Sequence variants of a minibinder against Cupin

The target is Cupin from Actinomycetes.

Target sequence: MAEMTLESIGTHQLDAAKNSPNGRASRTLHSGARLRQTLMALTAGTRCDEHQSEGDATVQCLRGRVRLNAGERSILVEEGTLVDVPPWRHDLVADEDSLVILTVGLG

Starting binder sequence: SEVRKYLSKLSPIEQDEVLYEFLQKKIAEYKNDPGYRSAYRKAQSLLAQLEIGLLSAKEVLNLIIKIFDGPFVRALLNFVISFANQ

This is the structural model for those sequences.
Amino acid sequence: MAEMTLESIGTHQLDAAKNSPNGRASRTLHSGARLRQTLMALTAGTRCDEHQSEGDATVQCLRGRVRLNAGERSILVEEGTLVDVPPWRHDLVADEDSLVILTVGLG
Amino acid sequence: SEVRKYLSKLSPIEQDEVLYEFLQKKIAEYKNDPGYRSAYRKAQSLLAQLEIGLLSAKEVLNLIIKIFDGPFVRALLNFVISFANQ
Repeated sequence: MAEMTLESIGTHQLDAAKNSPNGRASRTLHSGARLRQTLMALTAGTRCDEHQSEGDATVQCLRGRVRLNAGERSILVEEGTLVDVPPWRHDLVADEDSLVILTVGLG
Repeated sequence: SEVRKYLSKLSPIEQDEVLYEFLQKKIAEYKNDPGYRSAYRKAQSLLAQLEIGLLSAKEVLNLIIKIFDGPFVRALLNFVISFANQ
């Protein structure tokens, strides 16, 4: 397999997201026994619901801008930033076409 | 089960990919079809949980076998076999 940058893979995933039934497209970057990393592309306005996680998790925004919503609070994740995912229920909402890396510790 | 046998032959990344692709395909197939409203919602829920890492490929497979009917599971089996032969 030829090596591809995250940017190149991300551009492909954004095209896939525009053609997907739910406005998002994901690709596993790493799936190990203790760590999972997923590249997710979301079109503007797209939402991805999440449940509570027992492990640590982060969201990195590679392109665009997303928000982590928990009740009435929002955590803004701007391009080039990384934030911790709160340990309670939240969802992920894209303000514009966005690329994020979701990282989850599995114990 | 036979689907678990074929899935286990794939790498961890490939297991995620094939389940992701299959669920997206079924979601697209069921979208806007009132006869499949329940199956649509179940497939969307499993896909979201796989995407965020809440469920592993193995856990998603176990749930598919438990909550979907025989034709759905057979479609998954055929999809996995096709994927593995690429």

All structures and binding effects described here are computed predictions, not experimental measurements.

1. The first variant carries I52K, in helix 3 of the binder. The starting design cannot be placed reliably on the target, so the partners of I52 are unknown. Predicted affinity is lower, and the start remains the working design. The lysine variant has no dependable placement either, leaving no contacts to explain the loss.

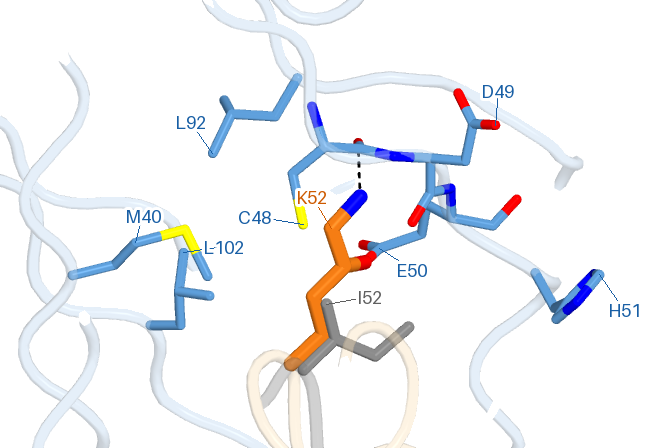
I52K is shown near target M40, C48, H51 and L102, with the old side chain gray, the new one orange and target residues blue. The close-ups each come from a single predicted structure, whose polar contacts are dashed; the text goes by what most predictions agree on, which may be fewer bonds.

2. Y20V replaces a tyrosine in helix 2 whose contacts are likewise undefined. This variant is expected to be a weaker binder and is set aside. Its position on the target is also uncertain, so a role for the lost ring or hydroxyl is only a conjecture.

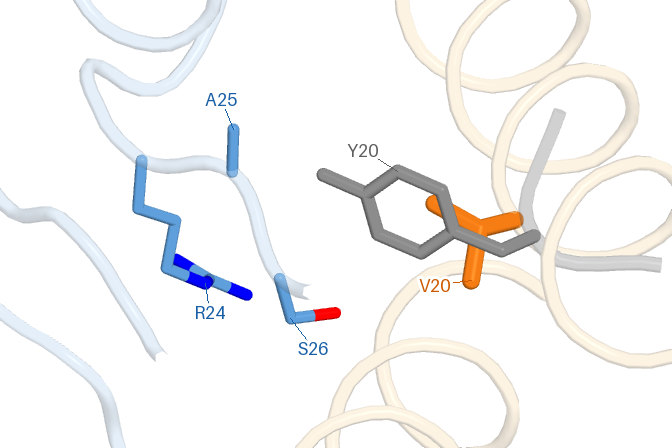
Y20V is shown with target R24, A25 and S26.

3. G53A/L54Q changes two adjacent residues in the loop after helix 3, neither with assignable partners. Predicted affinity is much higher, and the variant becomes the working design. The binder now adopts a defined position, with A53 against target R36 and V104, and Q54 grazing target H51. Alanine may fill a small nonpolar space and stiffen the loop, while glutamine may suit an exposed edge. Neither mutation can be credited alone.

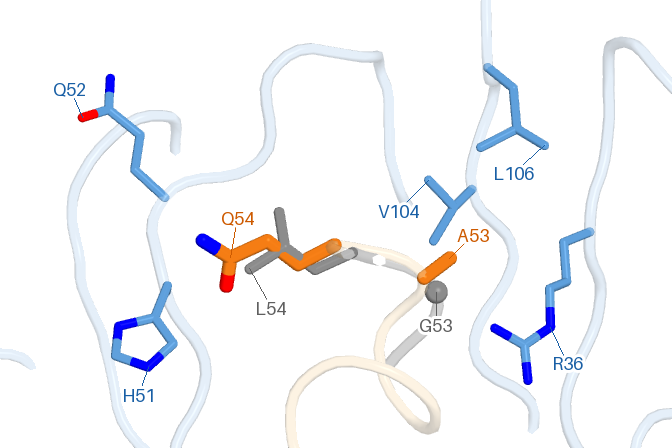
G53A/L54Q is shown with target R36, H51, Q52, V104 and L106.

4. I13A shortens a helix 2 side chain that only brushes target T28, L29 and S31. The result is expected to be a much weaker binder, so I13 stays. The variant no longer settles into a clear binding position. Such light contacts hardly explain so large an effect, and isoleucine may also support the binder's own fold.

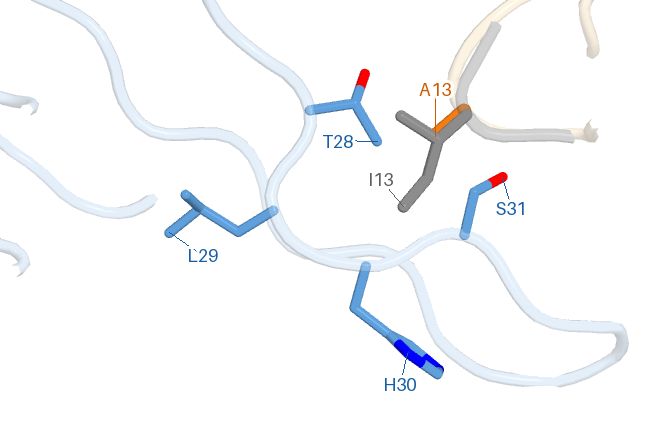
I13A is shown beside target T28, L29, H30 and S31.

5. I27M alters the helix 2 residue that rests against target P21, in a loop. Predicted affinity is lower, and the mutation is dropped. Methionine reaches both P21 and N22 of the target, but binder Q24 loses its hydrogen bond to N22. A flexible, unbranched chain may fit this loop less precisely than isoleucine.

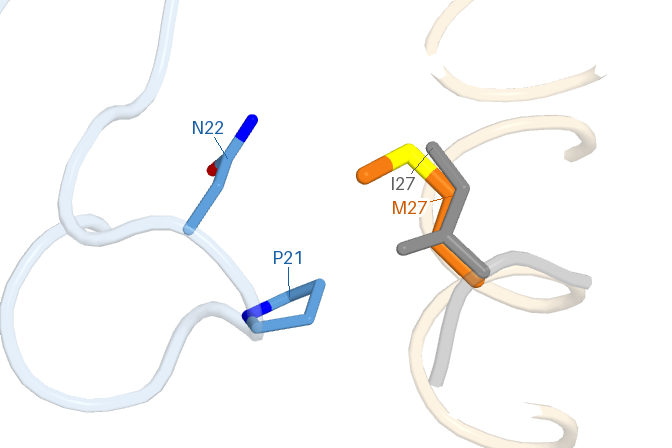
I27M is shown with target P21 and N22.

6. L50Q changes a helix 3 residue whose backbone hydrogen bonds to target R36. The variant is expected to be a much weaker binder and is not kept. No reliable complex emerges. Since glutamine has the same backbone groups, the leucine side chain probably matters indirectly, perhaps through nonpolar packing that holds the end of the helix in place.

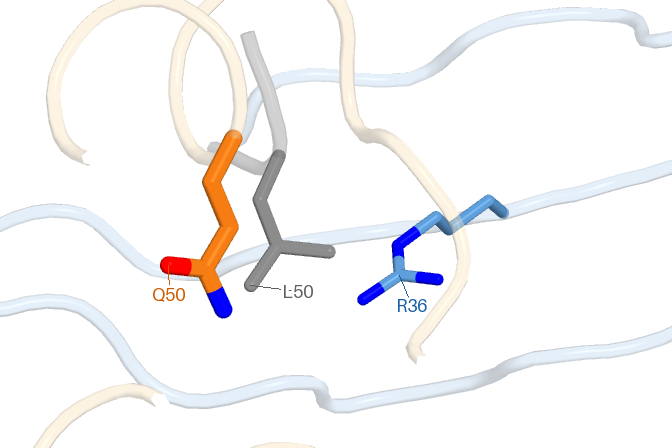
L50Q is shown with target R36.

7. Q44D puts an acid in helix 3, where glutamine has no lasting contact with the target. Predicted affinity is higher, and the mutation joins the working design. D44 forms a salt bridge with target R24, a pairing of opposite charges that plausibly explains the gain. Binder Y20 also shifts, giving up target A25 and a hydrogen bond to the S26 backbone to lie against R27 and hydrogen bond to T28 and R36.

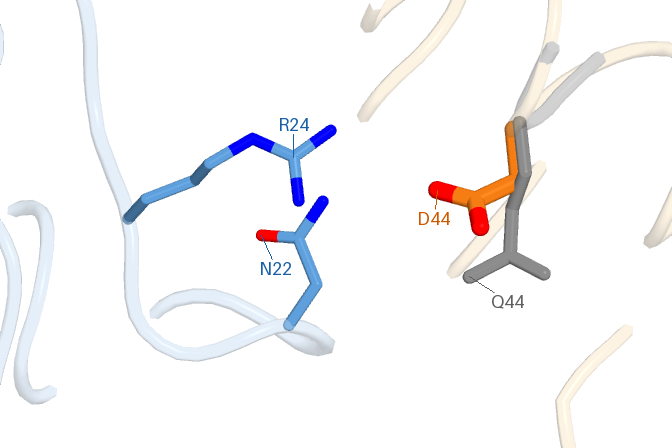
Q44D is shown with target N22 and R24.

8. L50Q is now made in the design containing D44, where the L50 backbone still bonds to target R36. Predicted affinity is much lower, and leucine is retained. Again the binder has no well-defined position, which suggests that the added salt bridge cannot make up for what leucine provides.

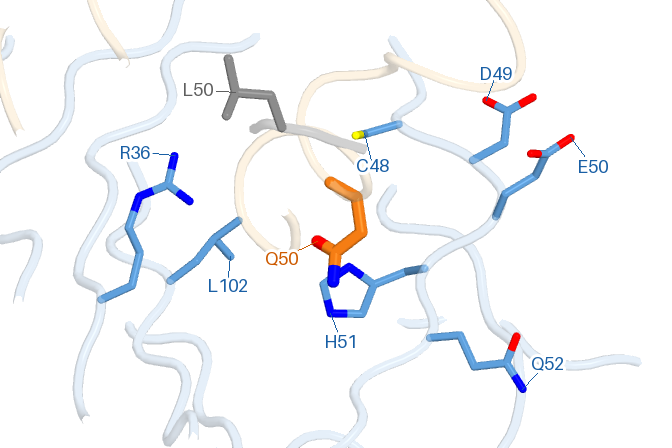
The L50Q variant is laid onto the earlier design's pose, near target R36, H51, Q52 and L102.

9. E51D removes one methylene from an acid in helix 3. E51 lies against target R24, S26 and M40, makes a salt bridge with R24 and a hydrogen bond to S26, and bonds through its backbone to target T38. A much weaker binder is expected, and E51 stays. The aspartate variant cannot be placed with confidence. Its charge is unchanged, so the likely fault is reach: the shorter side chain may be unable to serve all these partners at once.

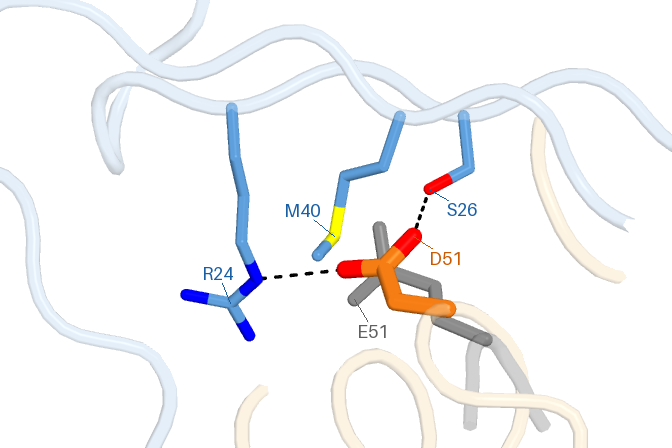
E51D is shown with target R24, S26 and M40.

10. L50G/E51D alters both the leucine whose backbone bonds to target R36 and the glutamate that engages target R24, S26, T38 and M40. Predicted affinity is much lower, and the working design is unchanged. New contacts cannot be assigned. Glycine may loosen the helix, but E51D alone already brings a large loss, so the share due to L50G is unknown.

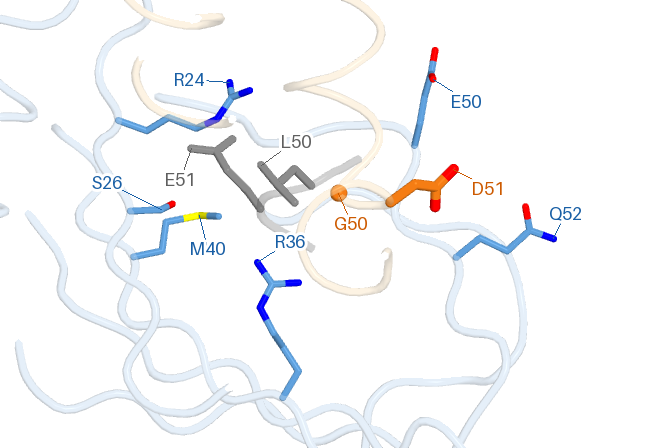
The L50G/E51D variant is laid onto the earlier design's pose, near target R24, S26, R36 and M40.

11. A48F enlarges a helix 3 residue that makes only glancing contact with target R24. This variant is expected to be a stronger binder and becomes the working design. The phenyl ring sits against target R24, C48 and H51. It probably covers surface that a methyl group cannot reach, and the flat groups of arginine and histidine are good partners for an aromatic ring.

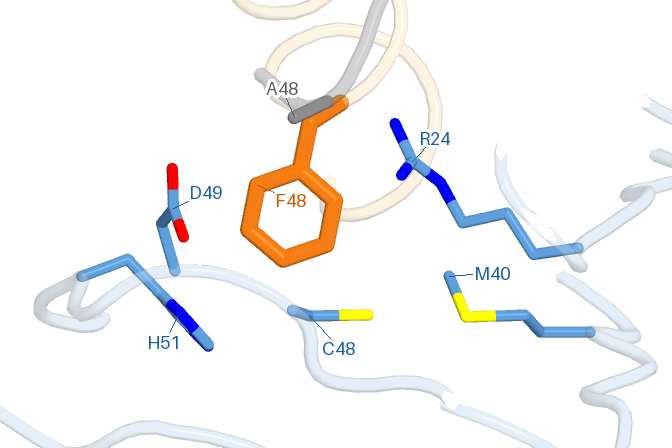
A48F is shown with target R24, M40, C48, D49 and H51.

12. L47Y/Q54L changes a helix 3 leucine that lightly touches target N22 and R24, and a loop glutamine that now hydrogen bonds to the backbone of target Q52. Predicted affinity is much lower, and neither mutation is kept. Y47 bonds to the backbone of target S26, and L54 leans on target E54. Elsewhere, binder Y20 and Q24 lose hydrogen bonds to target T28 and N22 respectively, and binder E51 leaves target M40. The new contacts seem to displace better ones, though the two mutations cannot be judged separately.

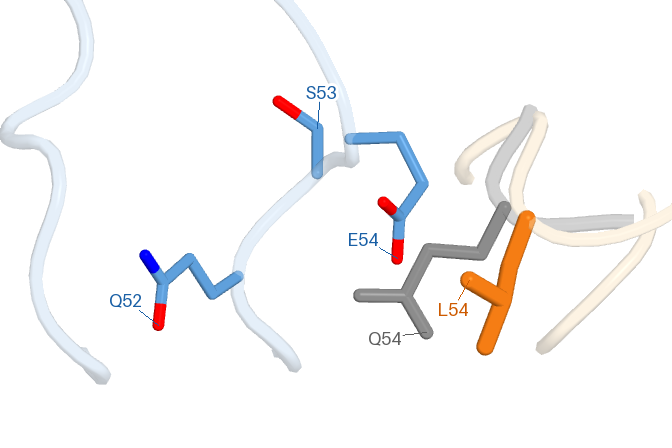
Q54L is shown with target Q52, S53 and E54.

13. I27W places a large aromatic group where isoleucine meets target P21. The variant is expected to be a much weaker binder and is discarded. Tryptophan contacts target P21 and N22, but binder A28 loses its contact with P21 and binder D44 its hydrogen bond to N22. As with methionine, a longer reach appears to come at the expense of neighboring interactions.

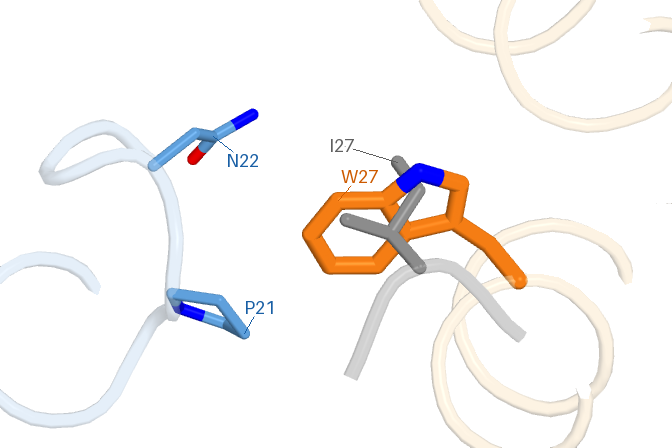
I27W is shown with target P21 and N22.

14. E51H substitutes an imidazole for the carboxylate that pairs with target R24 and bonds to target S26. Predicted affinity is much lower, so glutamate remains. The variant has no trustworthy binding position. Histidine is mostly neutral and differently shaped, and probably reproduces neither the salt bridge nor the hydrogen bond geometry.

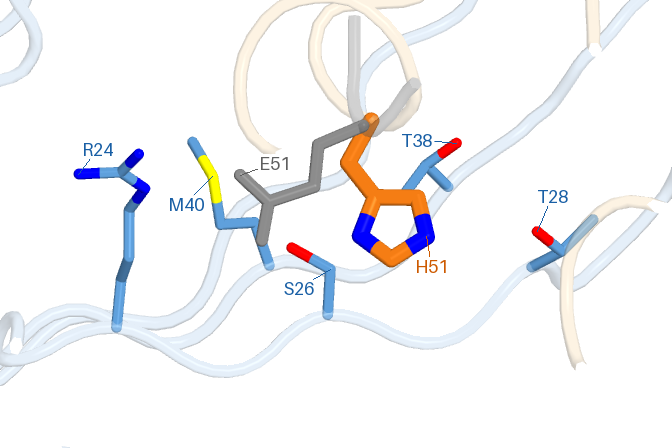
E51H is shown with target R24, S26, T28, T38 and M40.

15. E17D shortens a helix 2 acid that has no persistent partner on the target. A stronger binder is expected, and D17 enters the working design. It lies against target R27 and hydrogen bonds to the backbone of target T28. Binder D16 also gains a hydrogen bond to target S31, and binder Y20 packs against T28. The shorter, less mobile side chain may let the helix sit more snugly along this strand.

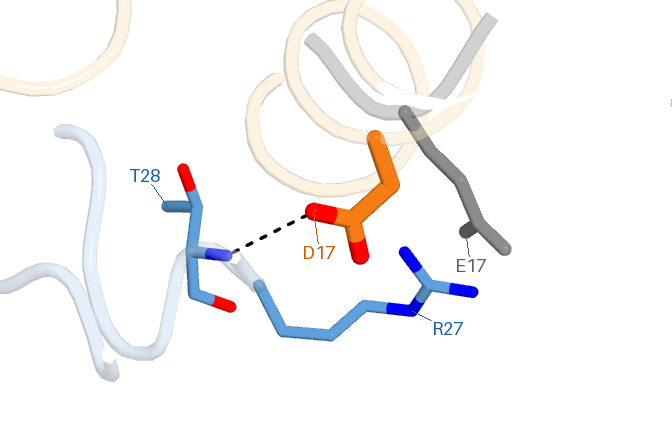
E17D is shown with target R27 and T28.

16. I27V trims one carbon from the side chain resting on target P21. Predicted affinity is much lower, and I27 is kept. Valine only skims target P21 and N22. Binder Q24 gains a hydrogen bond to target S20, while binder D17 loses its packing against target R27. Taken with methionine and tryptophan, this suggests a site closely matched to the size and shape of isoleucine.

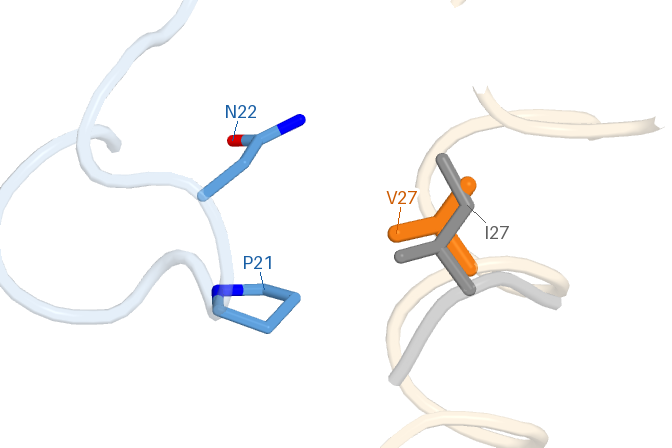
I27V is shown with target P21 and N22.

17. E51N puts an amide in place of the acid that contacts target R24, S26 and M40. The variant is expected to be a much weaker binder and is not carried forward. Its contacts cannot be resolved. Asparagine is both shorter and uncharged, consistent with a need for the length and the charge of glutamate.

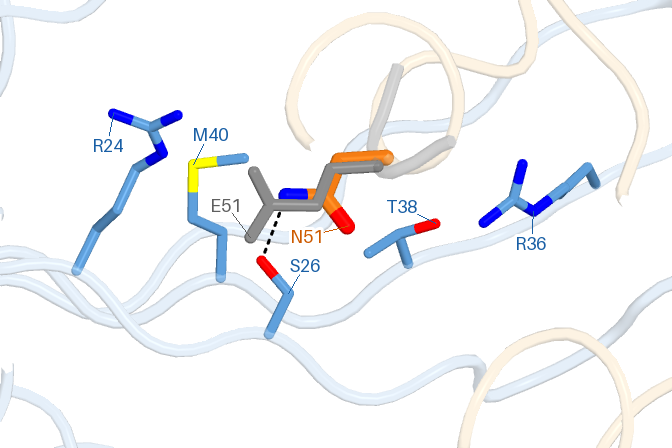
E51N is shown with target R24, S26, R36, T38 and M40.

18. I13Q/E51N replaces the isoleucine that grazes target T28, L29, H30 and S31, together with the glutamate that engages target R24, S26, T38 and M40. Predicted affinity is much lower, and the working design stands. No dependable complex is obtained. E51N is enough for a large loss, so the effect of I13Q remains open.

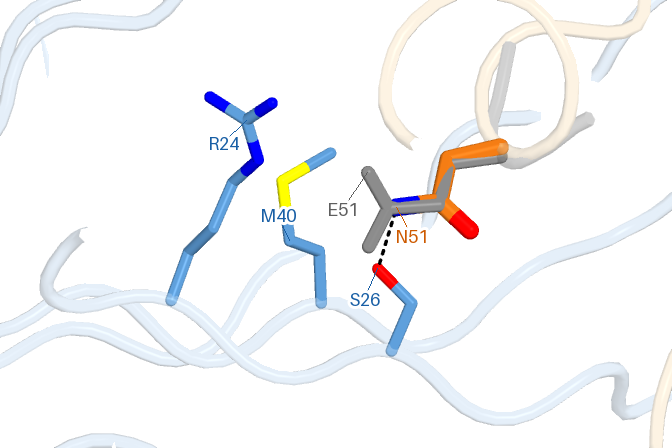
E51N from the double variant is shown with target R24, S26 and M40.

The best design overall is variant 15, which carries E17D/Q44D/A48F/G53A/L54Q. It has a confidently modelled interface and is expected to be a much stronger binder than the start.

Final binder sequence: SEVRKYLSKLSPIEQDDVLYEFLQKKIAEYKNDPGYRSAYRKADSLLFQLEIAQLSAKEVLNLIIKIFDGPFVRALLNFVISFANQ

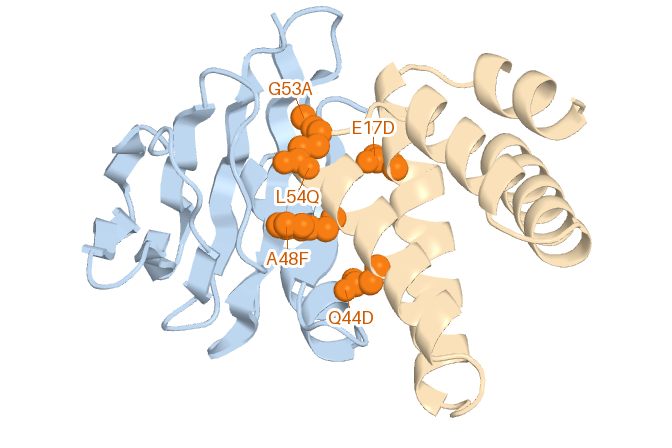
The whole final complex is shown with the target pale blue, the binder pale orange and the side chains that differ from the start as orange spheres.

The predictions favor a binder that presents acids to the target's arginines from two helices. On helix 3, D44 and E51 both pair with target R24. On helix 2, D16 pairs with target R36 and E21 with target R27, although neither is varied here, while D17 and Y20 follow the target strand around R27 and T28. The preferred length of an acid depends on its site: glutamate at binder position 51, aspartate at 17.

Around these charges, the predictions favor closely fitted nonpolar groups: binder F48 against target R24, C48 and H51, binder I52 against the same histidine, and binder I27 on target P21. The loop pair A53/Q54 is favored as a unit, and binder I13 and L50 are worth keeping despite their sparse side-chain contacts with the target. Changes to avoid in the binder are shortening or neutralizing E51, reshaping I27, trimming I13 or Y20, placing glutamine at 50 or lysine at 52, and the combination L47Y/Q54L.